The starting design was a 114-residue nanobody (VHH) directed against a PIN domain-containing protein from Alphaproteobacteria. All structures and binding effects described here were inferred by computation, not observed experimentally.

Target sequence: MKALDHLTLEQLEKDVWPDPNCTSHVVTTCHQLRKKRIGDFCVEDLRIMLSQSIGVQYLLPKAIEILRENPFAEGDFFEGDLLVAVSRHPENASLLASQDRDHLRIACVTAVKSRDPTLRGSDLSLVESLIRKLDGNTCK

Starting design: DVQLQESGGGLVQAGGSLRLSCAASGSSISDYYVGWWRQAPGKEREFVARIRIDGKTKLADSVKGRFTISIDSAENTLALQMNRLKPEDTAVYYCFAYDYNDYWGQGTQVTVSS

The two are predicted to dock like this:
Amino acid sequence: MKALDHLTLEQLEKDVWPDPNCTSHVVTTCHQLRKKRIGDFCVEDLRIMLSQSIGVQYLLPKAIEILRENPFAEGDFFEGDLLVAVSRHPENASLLASQDRDHLRIACVTAVKSRDPTLRGSDLSLVESLIRKLDGNTCK
Amino acid sequence: DVQLQESGGGLVQAGGSLRLSCAASGSSISDYYVGWWRQAPGKEREFVARIRIDGKTKLADSVKGRFTISIDSAENTLALQMNRLKPEDTAVYYCFAYDYNDYWGQGTQVTVSS
């Protein structure tokens, strides 16, 4: 059987969230995605859950597979929004096996070197900061 | 949109305690990924602690066992209880919240003298 792709985050984490009390789009969407097979996650599903640091153990490696092929993979917002969502939470890098950390670093460096117009300003700064944290952890 | 304002910083002796508070307005703080980052002079911002929208917390290894993060939904506030403070905890502490946009407070200075 290939991977954990037939399982949901509820099954993988053994944690069923109570029904949400609010109607926020982010909260509602994250609750729905808890019940979706992780093999069915599209780029936007990964973007929103990783932006909220939910399911990181299982979803971050999947995002890195996508980012290896295209550092500018796009969810619903802009080219590179998946990488930006990952970069917002550099503290999650400690959860990665060393191979995935290396792949993420390469994707980040590729994105920074291209200077893509859609990845500018504070988004670029987030990616640069993540590179430094990945380099620091590698050297330490 | 959410607006954030920190309070509770100050000067304290090593081994002492401080409680930082972050008042949220405009929206319910429980709808956001929220937390605290800090920045010491000449250093990059550093993760301290956060709460996910499901209520699960994470603390940086450097503060585990000393700091506690919590939300008071009724008061719409985020708190950081800091115990056994060390000089290396000296920094400006920033409250943050995230949905599609980043929201940051103005920061509050914490100074720990040896």
């Amino acid at each position: 059987m290939k991977a954990l792709d037939h399982l949901t985050l509820e099954q993988l984490e053994k944690d069923v969230w109570p029904d949400p009390n609010c109607t926020s789009h982010v909260v509602t969407t994250c609750h729905q995605l808890r019940k979706k097979r992780i093999g069915d996650f599209c780029v936007e599903d990964l973007r929103i859950m990783l932006s909220q640091s939910i399911g990181v153990q299982y979803l971050l490696p999947k995002a890195i597979e996508i980012l290896r092929e295209n550092p500018f993979a796009e969810g619903d917002f802009f080219e590179g929004d998946l990488l930006v969502a990952v970069s917002r939470h550099p503290e999650n890098a400690s959860l990665l096996a060393s191979q995935d950390r290396d792949h993420l670093r390469i994707a980040c460096v590729t994105a920074v070197k291209s200077r893509d117009p859609t990845l500018r300003g504070s988004d670029l700064s987030l990616v640069e900061s993540l590179i430094r944290k990945l380099d620091g952890n590698t050297c330490k | 949109d959410v607006q954030l304002q920190e309070s509770g910083g100050g000067l304290v002796q090593a081994g002492g305690s401080l409680r930082l508070s972050c008042a949220a307005s405009g929206s319910s703080i429980s709808d956001y990924y929220v937390g605290w980052w800090r920045q010491a002079p000449g250093k990059e911002r550093e993760f301290v602690a956060r709460i996910r929208i499901d209520g699960k917390t994470k603390l940086a290894d450097s503060v585990k066992g000393r700091f506690t993060i919590s939300i008071d939904s009724a008061e719409n506030t985020l708190a950081l209880q800091m115990n056994r403070l060390k000089p290396e905890d000296t920094a400006v502490y920033y409250c943050f919240a995230y949905d599609y946009n980043d929201y940051w407070g103005q920061g509050t200075q914490v100074t720990v003298s040896s």

Residues are numbered sequentially along each chain, not by an antibody scheme, and those of the target are identified as such.

The nanobody engaged the target through its three CDRs and its framework. In CDR1, D31 lay against target C22 and S24, and Y33 against target Q52, S53 and H89. In CDR2, R52 hydrogen-bonded to the backbone of target S53, while I53 occupied a hydrophobic patch formed by target W17, V27, C30 and I54. In CDR3, Y98 and D102 met target R88, and Y100 reached target H25, V26, R47 and F77. Framework residues W37, F47 and E44 contacted target P90, E91 and R132, respectively.

## Step 1: R50G

The predicted outcome for R50G, relative to the starting design, was a large gain in binding. R50, in CDR2, had only grazed target S53, and glycine made no stable contact. Elsewhere, Y33 and Y98 gained backbone hydrogen bonds to target Q52, and K58 exchanged its hydrogen bond to target E91 for one to N92. Y33 lost its bond to target H89, and Y100 its packing on target R47. Removing a bulky, charged side chain that contributed little may have let the neighbouring residues settle more favorably. This variant became the working design.

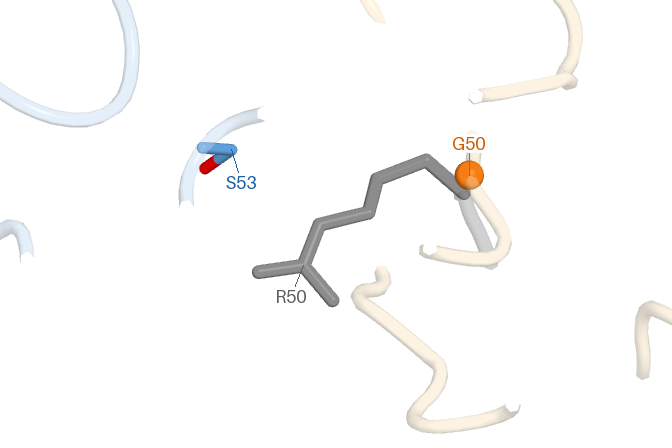
R50G beside target S53, with the old side chain in gray, the new one in orange and target residues in blue. Each close-up shows one of several predicted models, with close polar atoms joined by dashes; a bond that most other predictions lack is treated as absent in the text.

## Step 2: R52H

With R52H in place, the binder was predicted to bind far worse. R52 had hydrogen-bonded to the backbone of target S53 and rested on target I54 in the same loop, despite lying near the like charge of target R34. The mutant had no reliable pose, so its contacts could not be assessed. Histidine probably lacked the reach of arginine, and the mutation was discarded.

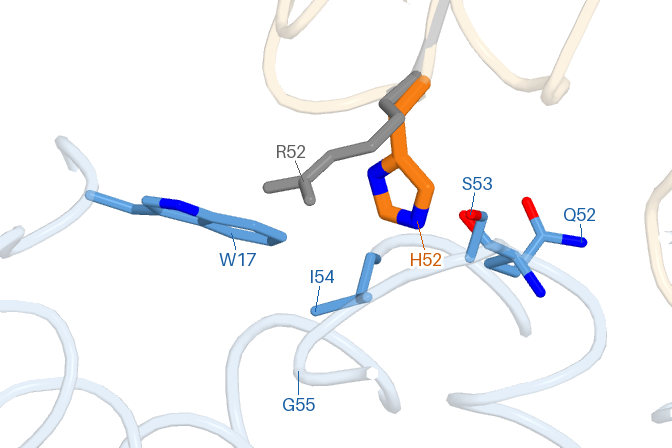
R52H laid onto the earlier design's pose, with target W17, Q52, S53, I54 and G55.

## Step 3: I53F/Y100L

The I53F/Y100L mutant was expected to bind about as well as the working design. F53 retained the hydrophobic patch and also reached target Q52. L100 kept the packing on target V26 and F77 and a backbone hydrogen bond to target R88, but lost tyrosine's hydrogen bond to target H25 and its contact with target I48. N101 gained a backbone bond to target R88, while E44 lost its bond to target S129. Both sites appeared to accept another hydrophobic residue, although opposing effects could have cancelled. Neither mutation was kept.

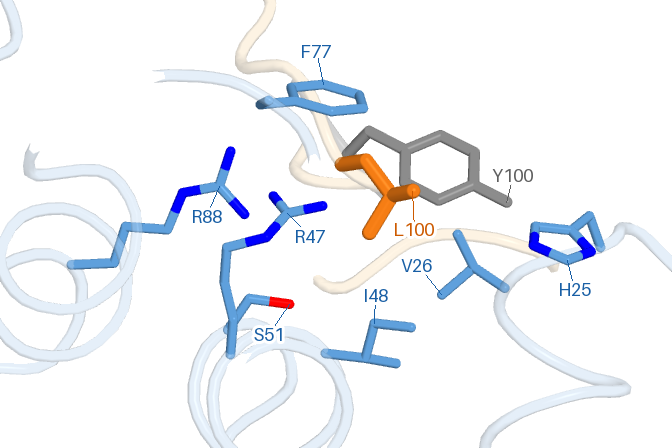
Y100L with target H25, V26, R47, I48, S51, F77 and R88.

## Step 4: G50R/Y100L

Once G50R/Y100L was in the sequence, predicted affinity was far lower. The restored arginine again only brushed target S53, and the backbone hydrogen bonds from Y33 and Y98 to target Q52 disappeared. L100 stayed on target V26 and F77 but lacked the bonds to target H25 and R88. The return of the Y33 bond to target H89 and the D102 salt bridge to target R88 did not compensate. Since this largely reversed step 1, arginine at position 50 was the likelier cause. The working design was unchanged.

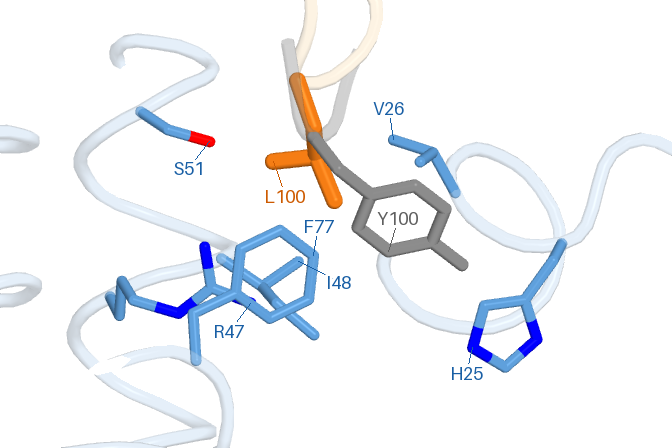
Y100L with target H25, V26, R47, I48, S51 and F77.

## Step 5: D31E/Y100W

In silico, D31E/Y100W lowered affinity for the target. E31 contacted target C22 and S24, as aspartate had. W100 packed against target H25, V26, R47 and F77, but lost the contact with target I48 and the hydrogen bonds to target H25 and R88. The larger ring may have fitted less well, though its effect could not be separated from that of D31E. The pair was set aside.

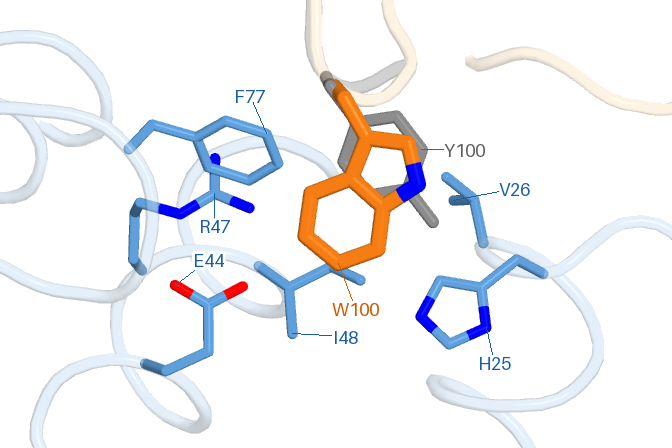
Y100W with target H25, V26, E44, R47, I48 and F77.

## Step 6: S30T/D99E

Engineered into the working design, S30T/D99E tightened predicted binding. In CDR1, T30 touched target V27 as lightly as serine had. In CDR3, D99 had packed on target V26, whereas E99 only skimmed target V26 and Q52, and Y100 also lost its packing on that valine. The contacts did not explain the improvement, and neither conservative change could be credited alone. Both were carried forward.

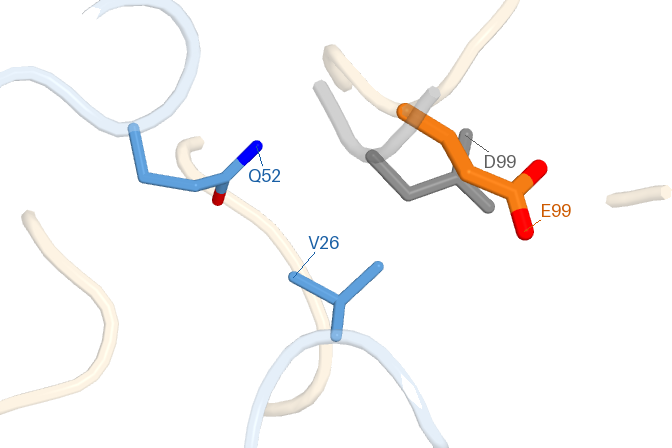
D99E with target V26 and Q52.

## Step 7: D31N/Y33S

For D31N/Y33S, the computed outcome against the working design was a large loss. D31 had rested on target S24, while Y33 had packed against target Q52, S53 and H89 and bonded to the glutamine through its backbone. No dependable pose was obtained for the mutant. Loss of the aromatic ring was a plausible cause, as serine could not cover the same surface, but the lost charge at position 31 may also have mattered. Neither mutation was retained.

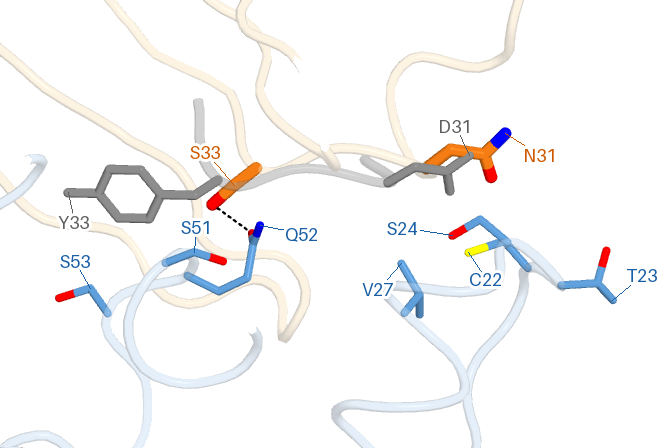
Y33S and D31N with target C22, T23, S24, V27, S51, Q52 and S53.

## Step 8: E99D/Y100G

With E99D/Y100G, the binder was expected to bind far worse. Position 99 remained in marginal contact with target V26 and Q52. Y100 had lain against target F77 and F78, whereas glycine scarcely reached target R47 and F77, and E44 also lost its packing on target R132. Stripping the side chain from position 100 probably left the aromatic surface uncovered and made CDR3 more flexible, although reverting position 99 may have contributed. The variant was dropped.

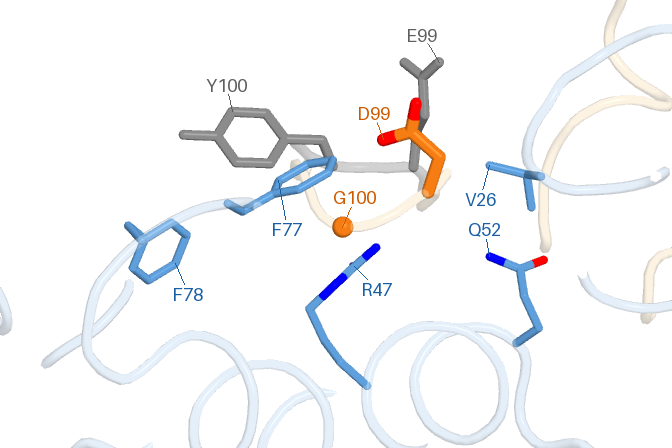
Y100G and E99D with target V26, R47, Q52, F77 and F78.

## Step 9: R52Y

The R52Y mutant was predicted to bind far less avidly than the working design. Arginine had packed along target S53 and I54 and hydrogen-bonded to the serine's backbone, whereas the mutant could not be placed with confidence. A rigid aromatic ring was apparently a poor substitute for a long, flexible hydrogen-bond donor. R52 was retained.

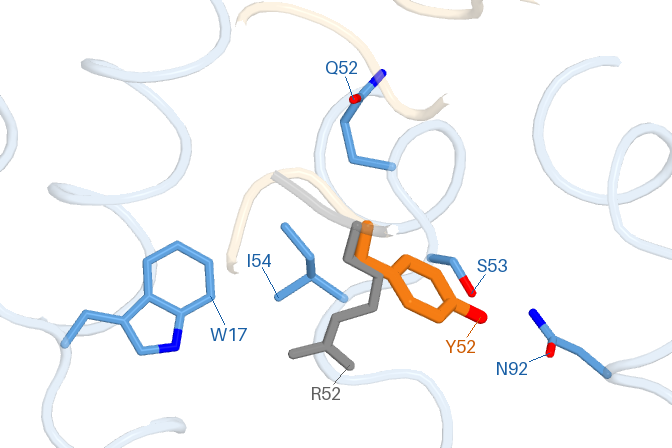
R52Y laid onto the earlier design's pose, with target W17, Q52, S53, I54 and N92.

## Step 10: S28T/D102G

After S28T/D102G was introduced, computed affinity was higher. Position 28, in CDR1, made no lasting target contact as either residue. D102 had formed a salt bridge with target R88, which glycine only grazed, and D31 gained packing on target V27. The salt bridge was therefore dispensable in this setting. Glycine may have eased the conformation of CDR3, but the two mutations were not tested separately. Both entered the working design.

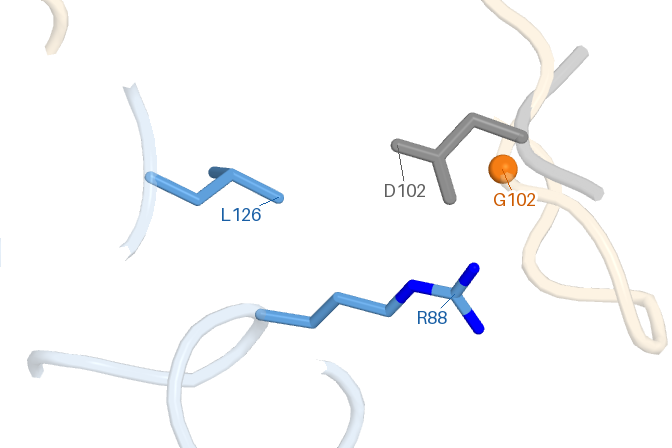
D102G with target R88 and L126.

## Step 11: Y98I/G102N

In silico, Y98I/G102N sharply reduced affinity. Y98 had packed against target R88 and H89 and hydrogen-bonded to the arginine's backbone. I98 contacted target S51 and R88 and kept its backbone bond to target Q52, but lost the bond to target R88 and the packing on target H89. N102 added packing and a hydrogen bond to target R88, while Y32 left target V26 and R52 came near the like charge of target R34. Loss of the tyrosine ring and hydroxyl plausibly outweighed the new contacts, though neither mutation was isolated. The pair was not adopted.

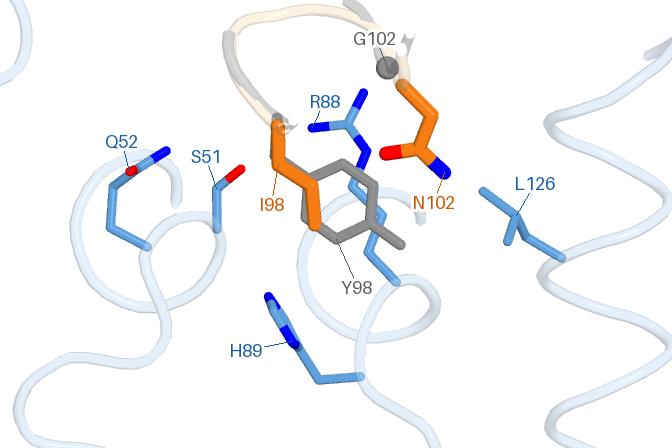
Y98I and G102N with target S51, Q52, R88, H89 and L126.

## Step 12: Y33F

Introduced into the working design, Y33F left predicted binding about the same. Phenylalanine kept the packing against target Q52, S53 and H89 and the backbone hydrogen bond to target Q52, and W37 gained contact with target L126. Together with step 7, this suggested that the ring mattered at position 33 and the hydroxyl did not. The working design kept Y33.

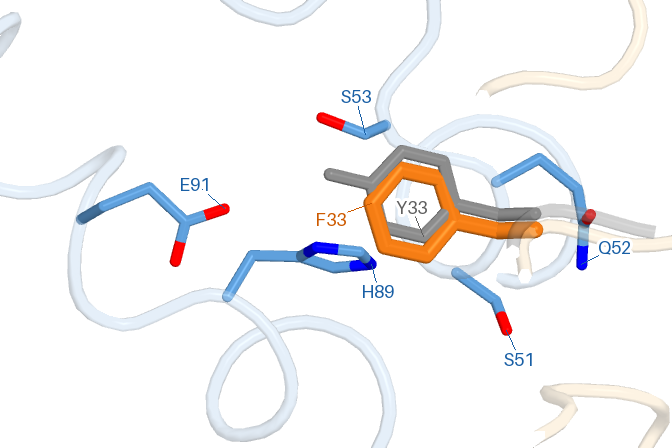
Y33F with target S51, Q52, S53, H89 and E91.

## Step 13: R52K/Y100L

The modelled outcome for R52K/Y100L was a large loss relative to the working design. K52 still lay along target S53 and I54 but made no hydrogen bond to the serine's backbone, and the adjacent I53 lost contact with target I54. L100 kept target F77 and the backbone bond to target R88, but not the packing on target H25. Because Y100L had been tolerated alongside I53F, lysine was the likelier cause, suggesting that positive charge could not replace the geometry of the guanidinium group. Both mutations were discarded.

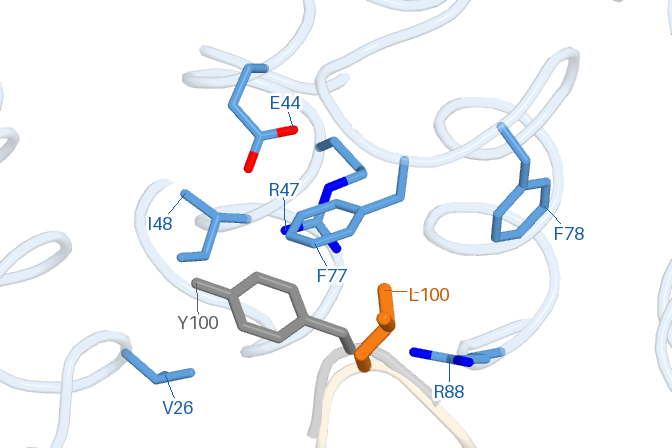
Y100L with target V26, E44, R47, I48, F77, F78 and R88.

## Step 14: R52Y

With R52Y placed in the updated working design, the binder was again predicted to bind far worse. As in step 9, no trustworthy pose replaced the one in which arginine held target S53 and I54. The intervening mutations had not made tyrosine acceptable here, and R52 stayed.

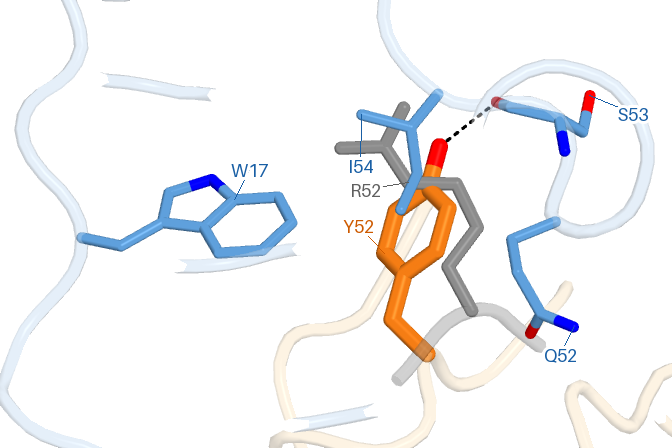
R52Y with target W17, Q52, S53 and I54.

## Step 15: R52S/Y100L

The R52S/Y100L mutant was expected to bind much more weakly than the working design. S52 only brushed target Q52, losing both the hydrogen bond and the packing at target S53 and I54. L100 behaved as in step 13, and W37 gained contact with target L126. Serine was probably too short to reach the target loop, consistent with a need for arginine, although Y100L may have added to the loss. The variant was not kept.

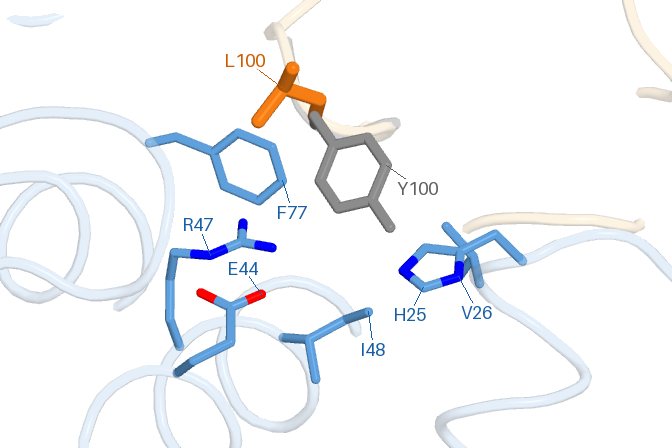
Y100L with target H25, V26, E44, R47, I48 and F77.

## Step 16: I53R

Once I53R was in the sequence, predicted affinity was far lower. Isoleucine had nestled among target W17, V27, C30 and I54, and the mutant yielded no reliable pose. Since phenylalanine had been accommodated in step 3, the likely difficulty was burying a charge in this nonpolar patch, more than size alone. I53 was retained.

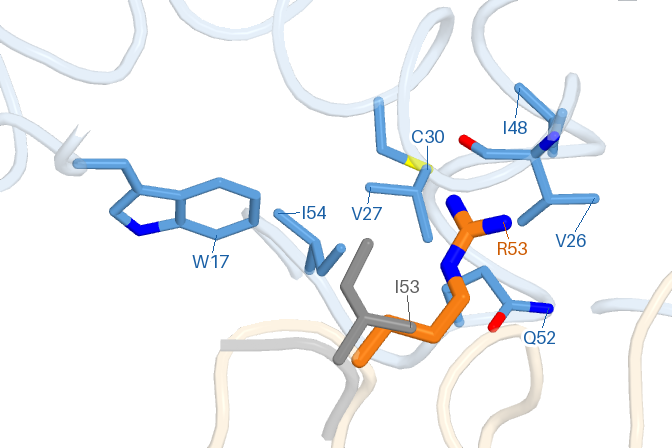
I53R laid onto the earlier design's pose, with target W17, V26, V27, C30, I48, Q52 and I54.

## Final design and target preferences

The best design was that of step 10, carrying S28T/S30T/R50G/D99E/D102G. It had a confidently modelled interface and was predicted to bind far better than the starting design.

Final design: DVQLQESGGGLVQAGGSLRLSCAASGSTITDYYVGWWRQAPGKEREFVAGIRIDGKTKLADSVKGRFTISIDSAENTLALQMNRLKPEDTAVYYCFAYEYNGYWGQGTQVTVSS

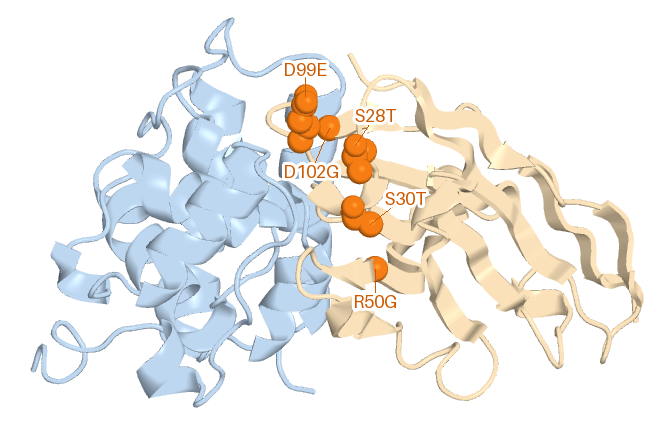
The final complex, with the target in pale blue, the binder in pale orange and side chains that differ from the start as orange spheres.

The predictions favored a binder built around the target's Q52–I54 segment and the surfaces flanking it. Position 52 called for arginine, bonded to the backbone of target S53, and position 53 for a hydrophobic side chain against target W17, V27, C30 and I54. Position 33 accepted tyrosine or phenylalanine over target Q52, S53 and H89. On evidence from paired mutations, tyrosine was preferred at position 98, against target R88 and H89, and position 100 suited tyrosine or possibly leucine against target F77. Framework contacts from W37, F47 and E44 to target P90, E91 and R132 persisted but were not tested by mutation.

Glycine was strongly favored over arginine at position 50, the only gain traced to a single mutation. T30/E99 and T28/G102 were favored as pairs, with no need for a salt bridge to target R88. The predictions argued against replacing R52, even with lysine, against arginine at positions 50 or 53 and, less directly, against trading the rings at positions 33 and 100 for very small residues.